A histidine sits on a helix in the middle of this binding site, a polar ring among leucines, prolines and valines, with a glutamate and an arginine out toward the edges. It belongs to our target, a phage gp6-like head-tail connector protein from Sphingomonas.

Target sequence: MPTLTLELVKAFLRYDADNEDQDDTLNLALQAGVQWVEQYTGRTIAGADPETVPAPLLHGVLLYAGAFDRLRDGEAATSLAPAMVVCDPYRRTLV

Starting minibinder, 64 residues: SMLKILQGLLASAQSAHALMTRKHKALVKAGSSKRDIQDALDLVHKNQGYIDTFEELIAEEKAQ

The predicted pose of the binder on its target:
């Protein structure tokens, strides 16, 4: 299960599937994305089969992971607005 | 499967693109601030980029 999700992150960020040099850092980016989506929406997705996660939430994980990866690479901060747009319908609005 | 996941992600990007396109048009019609109009347009363009990326990945997955 983590292998399929790591494969997805690598494809999305255009890393070669067989290049394992960045696997540890990409797993950290993936974990950061999962944690962000859980905090933003109030839903639990850690440990879930990616095929069972609503696609908009999985999309938000990818967008955050990409922003996290670019920030570590020394790039300017990337807006999270795209991740918020796809995740907004799934938020539990418990004030 | 990877293909099923990618197809779902494409649908998500298409839905977000459609939503932001409608929001951009509504903001223009309402005479909203230049900043609000530009922010919505930027999100239309970003979601188009995500659509393009997922379409490419789907094509690559089908070729395997």
């Amino acid at each position: 299960m983590p292998t399929l999700t790591l494969e997805l992150v690598k494809a999305f960020l255009r890393y070669d599937a067989d290049n394992e040099d960045q696997d540890d850092t990409l797993n950290l980016a993936l974990q950061a994305g999962v944690q962000w989506v859980e905090q933003y929406t109030g839903r639990t997705i850690a440990g879930a089969d990616p095929e069972t996660v609503p696609a908009p939430l999985l999309h938000g994980v990818l967008l955050y992971a990409g922003a996290f990866d670019r920030l570590r690479d020394g790039e300017a901060a990337t807006s999270l607005a795209p991740a918020m747009v796809v995740c907004d319908p799934y938020r539990r609005t418990l004030v | 499967s990877m293909l099923k996941i990618l197809q779902g992600l494409l649908a998500s990007a298409q839905s977000a693109h459609a939503l932001m396109t409608r929001k951009h048009k509504a903001l223009v019609k309402a005479g909203s601030s230049k900043r609000d109009i530009q922010d919505a347009l930027d999100l239309v363009h970003k979601n188009q980029g995500y659509i393009d990326t997922f379409e490419e990945l789907i094509a690559e997955e089908k070729a395997q």

The binder lays two helices across the site, both touching that histidine, the target's His59. Each design changes the best sequence so far, called the parent, and is compared with it. The structures here are models, so every effect on binding is a prediction rather than a measurement.

What does Asn47→Phe do on the binder's second helix? Computed binding goes up. The asparagine has no lasting contact with the target, whereas the phenyl ring rests against the target's His59, Pro82, Val85 and Val86. A large nonpolar side chain probably suits this spot because it covers a mostly greasy patch. This design becomes the parent.

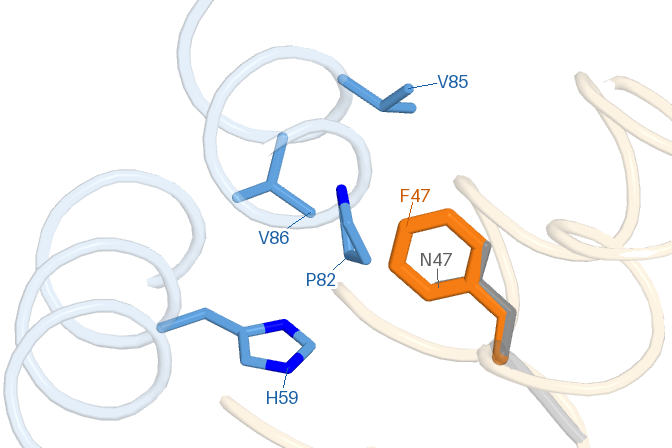
Asn47→Phe beside the target's His59, Pro82, Val85 and Val86, with the old side chain gray, the new one orange and target residues blue. Throughout, dashed lines are the polar contacts of just the one model drawn; a bond that most other predictions lack is treated as absent in the text.

How does the pair Ile5→Leu/Phe47→Tyr fare? It is predicted to bind worse. On the first helix, leucine meets the target's Pro50 and Glu51 just as isoleucine does. Tyr47 keeps the proline and valine contacts and hydrogen-bonds to the backbone of the target's Pro82, but both it and the binder's Tyr50 lose touch with His59. That loss may outweigh the new bond, though either replacement could be responsible.

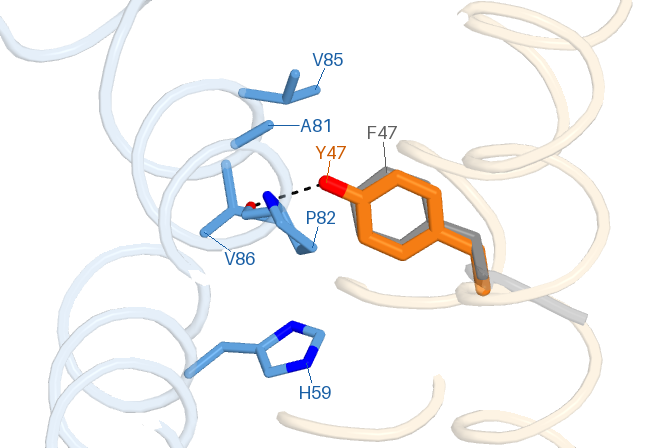
Phe47→Tyr with the target's His59, Ala81, Pro82, Val85 and Val86.

What about Lys4→Arg/Ala16→Thr, both on the first helix? This design is expected to be a stronger binder, and both replacements are carried forward. Before and after, position 4 only grazes the target's Glu51, and position 16 its Val85 and Val86. The binder's Ser12 even loses a hydrogen bond to His59, so the contacts do not explain the gain.

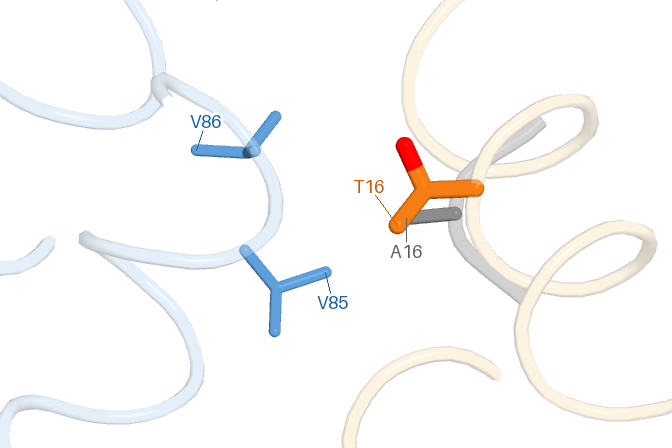
Ala16→Thr next to the target's Val85 and Val86.

What happens with Ser1→Gly/Leu9→Tyr? Computed binding drops sharply. In the parent, the backbone of Ser1 hydrogen-bonds to the target's Glu51, and Leu9 nestles among the target's Leu8, Ala55, Leu58, His59 and Leu62. The new design cannot be placed reliably on the target, so there are no new contacts to read. A bulky tyrosine may not fit that nonpolar hollow, but the glycine could contribute too.

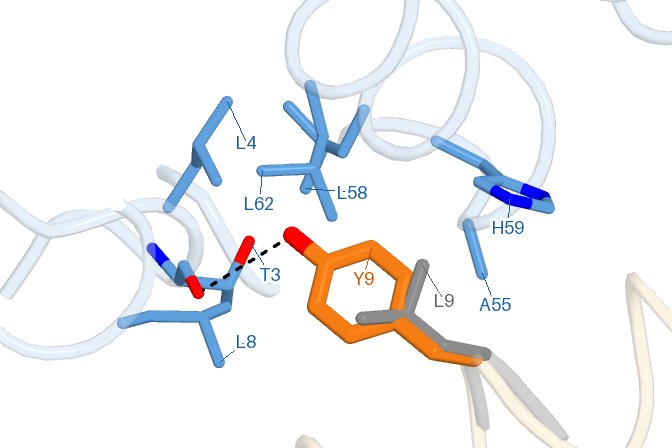
Leu9→Tyr with the target's Thr3, Leu4, Leu8, Ala55, Leu58, His59 and Leu62.

Does Ala13→Gly make a difference? The result is expected to be a weaker binder. The alanine just brushes the target's His59, and glycine makes no persistent contact. Glycine also lends flexibility to a backbone, so part of the cost may be a less settled first helix.

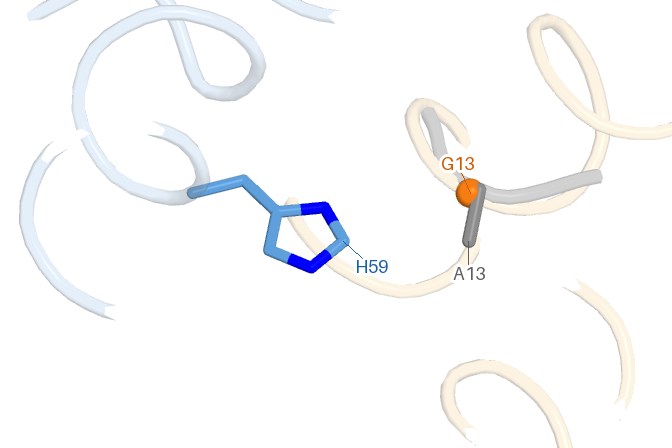
Ala13→Gly near the target's His59.

And Gly8→Arg, earlier in the same helix? It is predicted to bind better and becomes the parent. The glycine hardly reaches the target's Ala55, while arginine extends to a neighboring turn and hydrogen-bonds to the backbone of the target's Pro50, Glu51 and Val53. Backbone carbonyls are natural partners for arginine, but simply removing a glycine from the helix could also help.

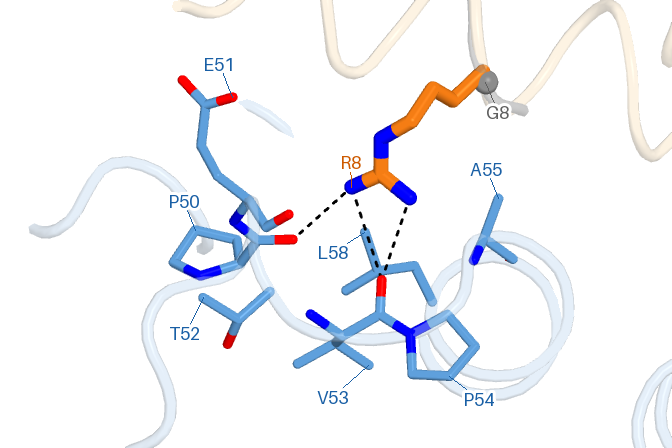
Gly8→Arg alongside the target's stretch from Pro50 to Ala55, and its Leu58.

What comes of reversing an earlier replacement with Thr16→Ala? Computed binding goes down, so threonine stays. Either residue only skims the target's Val85 and Val86. Small contacts come and go elsewhere, with the binder's Leu43 leaving Val85 and its Arg8 losing the bond to Pro50. This design isolates threonine as a contributor to the earlier gain, perhaps because its branched side chain fits a little more snugly beside the valines.

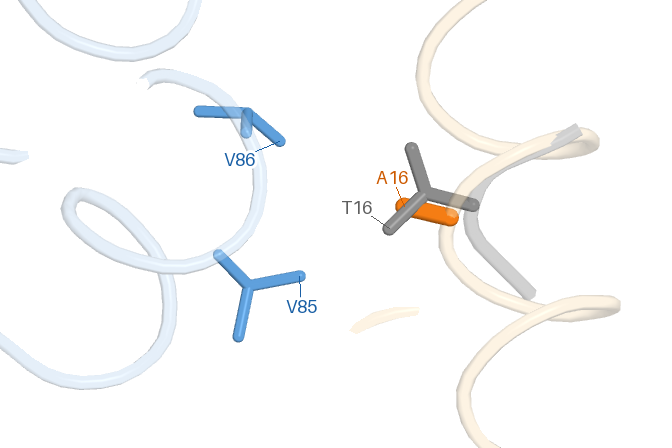
Thr16→Ala next to the target's Val85 and Val86.

How does the start of the first helix respond to Met2→Arg? The design is predicted to bind worse. Methionine lies against the target's Leu4, Glu7 and Leu8, and arginine keeps only Leu4. The binder's Ile5 and Leu9 also slip off the target's Leu8. Despite the nearby glutamate, no salt bridge appears, which suggests that this position is more useful as nonpolar cover.

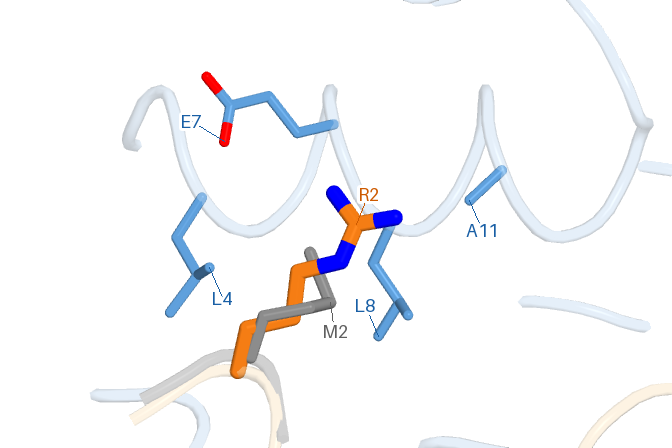
Met2→Arg with the target's Leu4, Glu7, Leu8 and Ala11.

Where does Phe47→Arg/Tyr50→Phe lead? To what is expected to be a much weaker binder. Arg47 makes only glancing contact with the target's Val85 and Val86, giving up the ring's hold on the patch. Phe50 keeps His59 and reaches Val86, but lets go of the target's Leu63 and Pro82. The binder's Met20 also comes away from Val85. Trading a ring for a charge on a nonpolar surface is a plausible cause, although the two replacements cannot be separated here.

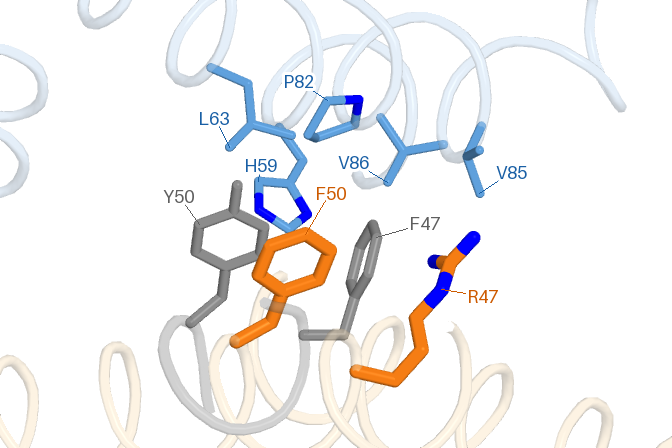
Phe47→Arg/Tyr50→Phe with the target's His59, Leu63, Pro82, Val85 and Val86.

What is the effect of Arg4→Asn? Computed binding is about the same, and the parent is kept. Both side chains sit at the fringe of the interface, scarcely touching the target's Glu51. A positive charge seems unnecessary here, even with an acidic neighbor.

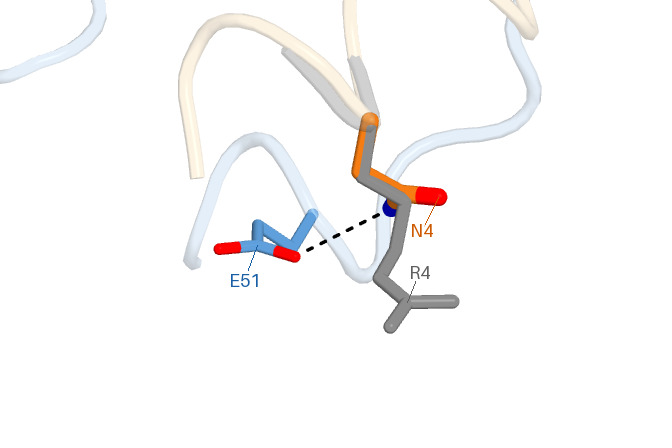
Arg4→Asn near the target's Glu51.

How does Phe47→Leu compare with the parent? It is expected to be a weaker binder. Where the ring spans the target's His59, Pro82, Val85 and Val86, leucine manages only a light touch on Val86. Since this replacement comes alone, it suggests that being hydrophobic is not enough: the position also needs the reach and flat face of a ring.

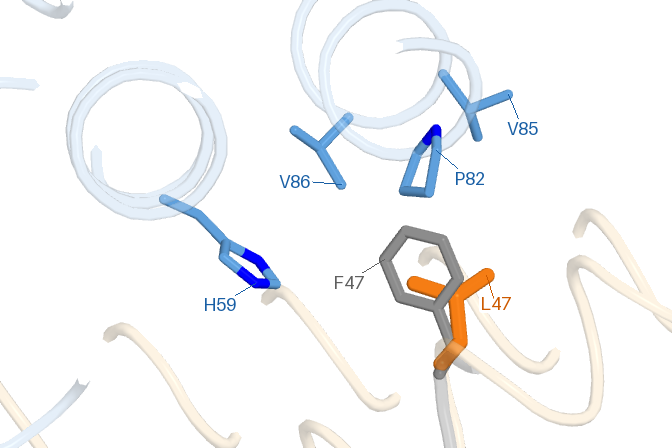
Phe47→Leu with the target's His59, Pro82, Val85 and Val86.

What does Glu60→Leu do near the end of the second helix? Computed binding hardly moves, so glutamate remains. Its salt bridge to the target's Arg14 disappears, and leucine finds no regular partner. Ion pairs at the edge of an interface compete with water, which may be why this one appears to be worth so little.

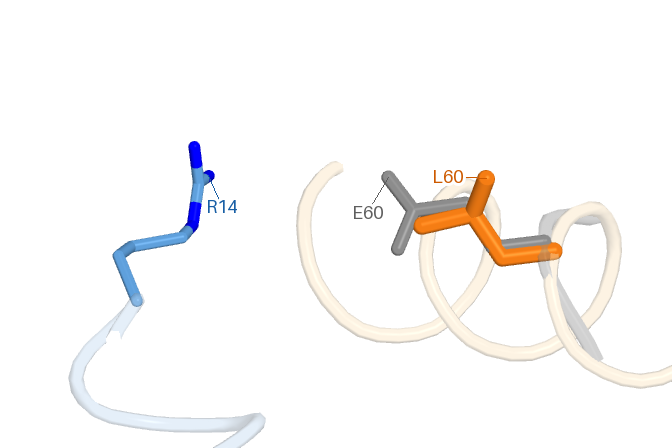
Glu60→Leu near the target's Arg14.

What follows from Ser12→Asp, on the first helix? The design is predicted to bind worse. Serine sits against the target's Pro56. Aspartate keeps that contact, adds Ala55 and hydrogen-bonds to His59, so the extra contacts alone would mislead us. Stripping water from a charged group in these close quarters may cost more than the bond returns.

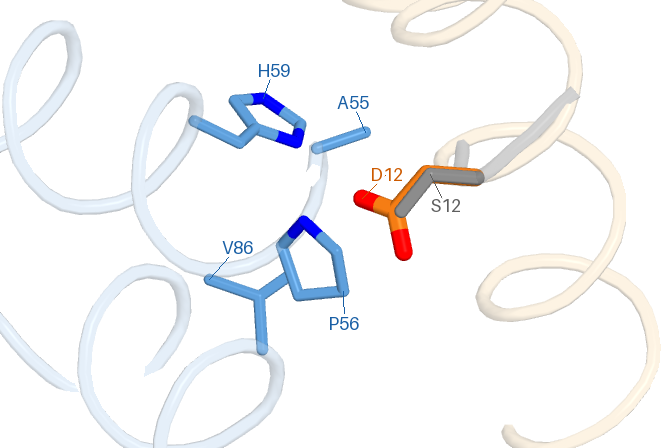
Ser12→Asp with the target's Ala55, Pro56, His59 and Val86.

What about combining Arg8→Gly/Tyr50→Asp? Computed binding stays roughly level, and neither replacement is kept. Glycine gives up the arginine's bonds to the target's backbone. Asp50 loses the tyrosine's contacts with the target's Leu63 and Pro82, but touches its Phe12 and hydrogen-bonds to His59, as the binder's Ser12 now does too. Given the earlier preference for arginine over glycine, the new bonds may be offsetting a loss, but aspartate is not tested alone.

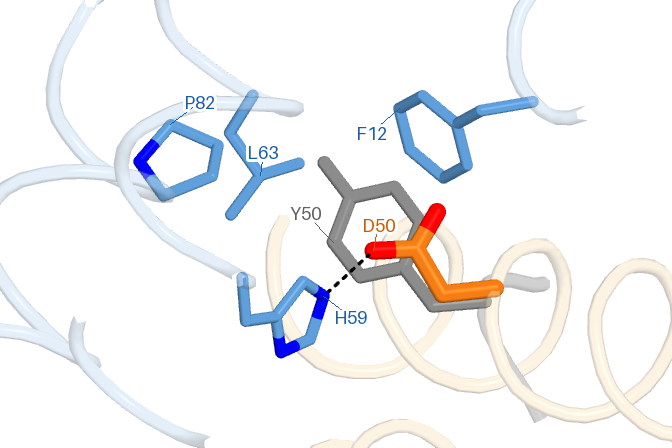
Tyr50→Asp with the target's Phe12, His59, Leu63 and Pro82.

How does Ser12→Trp/Thr16→Asp turn out? Computed binding goes down. Tryptophan touches the target's Ala55 as well as Pro56, while Asp16 loses the faint contact with Val85 and only grazes Val86. Meanwhile the binder's Leu9 parts from the target's Leu58, and its Phe47 from His59. The large ring may be nudging those residues out of place, or the charge may sit poorly by the valines.

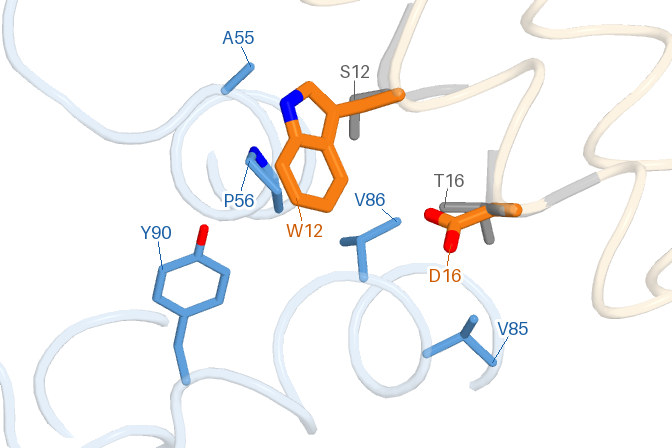
Ser12→Trp/Thr16→Asp with the target's Ala55, Pro56, Val85, Val86 and Tyr90.

What does Arg8→Ser change? It is predicted to bind about as well as the parent, which keeps its arginine. Serine makes none of the hydrogen bonds to the target's Pro50, Glu51 and Val53, and merely brushes Ala55. Those bonds therefore look dispensable, and the earlier gain may owe something to having a side chain here at all.

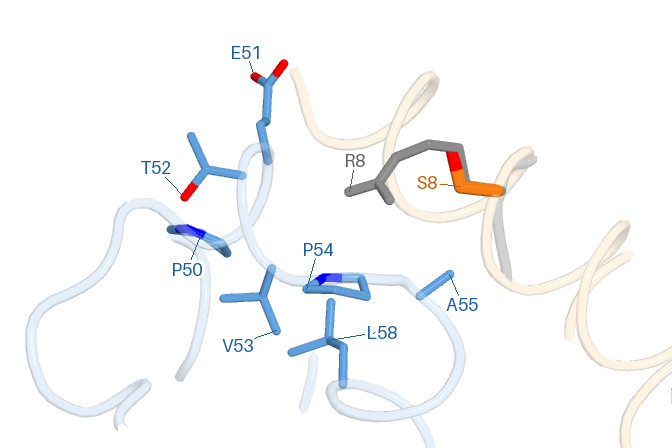
Arg8→Ser alongside the target's stretch from Pro50 to Ala55, and its Leu58.

Does the branching of a side chain matter in Leu43→Ile? Computed binding is essentially unchanged, and leucine stays. Both isomers rest on the target's Ala81, Pro82 and Val85, although with isoleucine the binder's Phe47 loses Val85. This part of the second helix seems to accept either shape of medium-sized nonpolar residue.

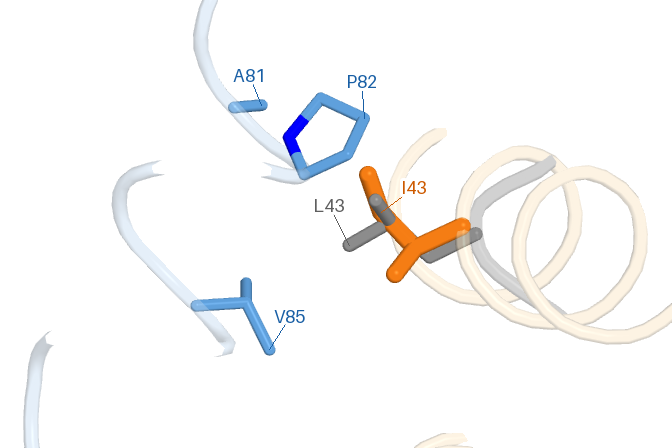
Leu43→Ile with the target's Ala81, Pro82 and Val85.

And what of Glu60→Gln? The design is expected to bind much as the parent does, and is not adopted. Glutamine has nearly the shape of glutamate without its charge, and the salt bridge to the target's Arg14 fades to a slight touch. As with leucine, the ion pair appears to contribute little.

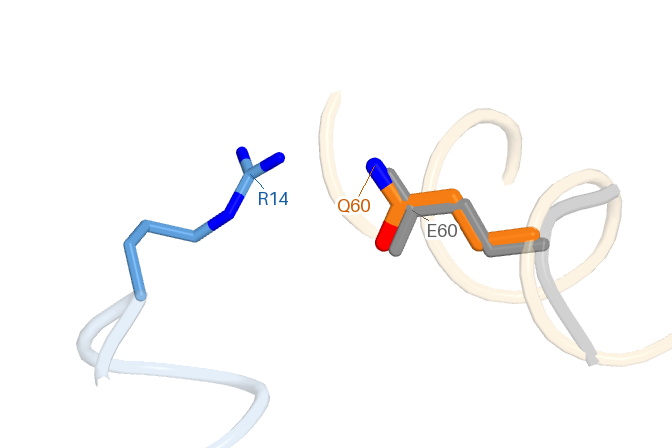
Glu60→Gln near the target's Arg14.

The best design overall carries Lys4→Arg/Gly8→Arg/Ala16→Thr/Asn47→Phe. It is predicted to bind far better than the starting sequence, with a confidently modeled interface.

Final sequence: SMLRILQRLLASAQSTHALMTRKHKALVKAGSSKRDIQDALDLVHKFQGYIDTFEELIAEEKAQ

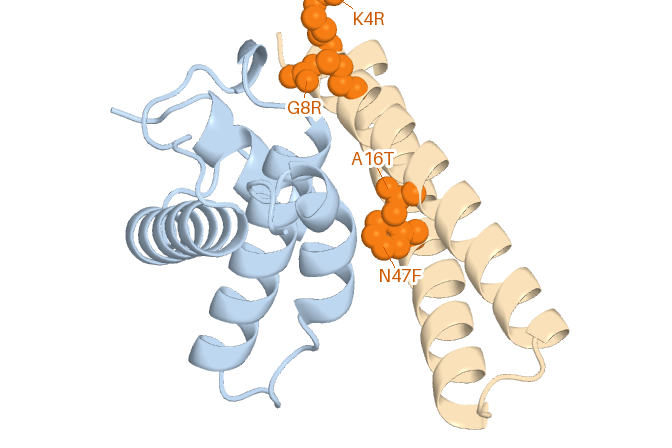
The final complex, with the target pale blue, the binder pale orange and the side chains that differ from the start shown as orange spheres.

What, then, does this target want? The predictions favor nonpolar cover on both sides of its His59. On one side, binder position 47 does best with phenylalanine spanning His59, Pro82, Val85 and Val86, supported by leucine or isoleucine at 43. Tyr50 rests on the target's His59, Leu63 and Pro82, though its own worth is never isolated. On the other side, the binder's Met2, Ile5 and Leu9 gather around the target's Leu8, and Phe54 covers the target's Phe12.

Along the binder's first helix, the predictions favor a small, neutral serine at 12, alanine over glycine at 13, threonine over alanine at 16, and arginine or serine at 8. Positions 4 and 60 tolerate the alternatives tried.

They argue against a charge at binder position 2 or 12 and against shrinking the ring at 47. Tyrosine at 9, tryptophan at 12, aspartate at 16 and tyrosine or arginine at 47 also call for caution, although each appears only in a paired replacement. On this surface, an added hydrogen bond or salt bridge is a less dependable guide to computed binding than a well-fitted nonpolar side chain.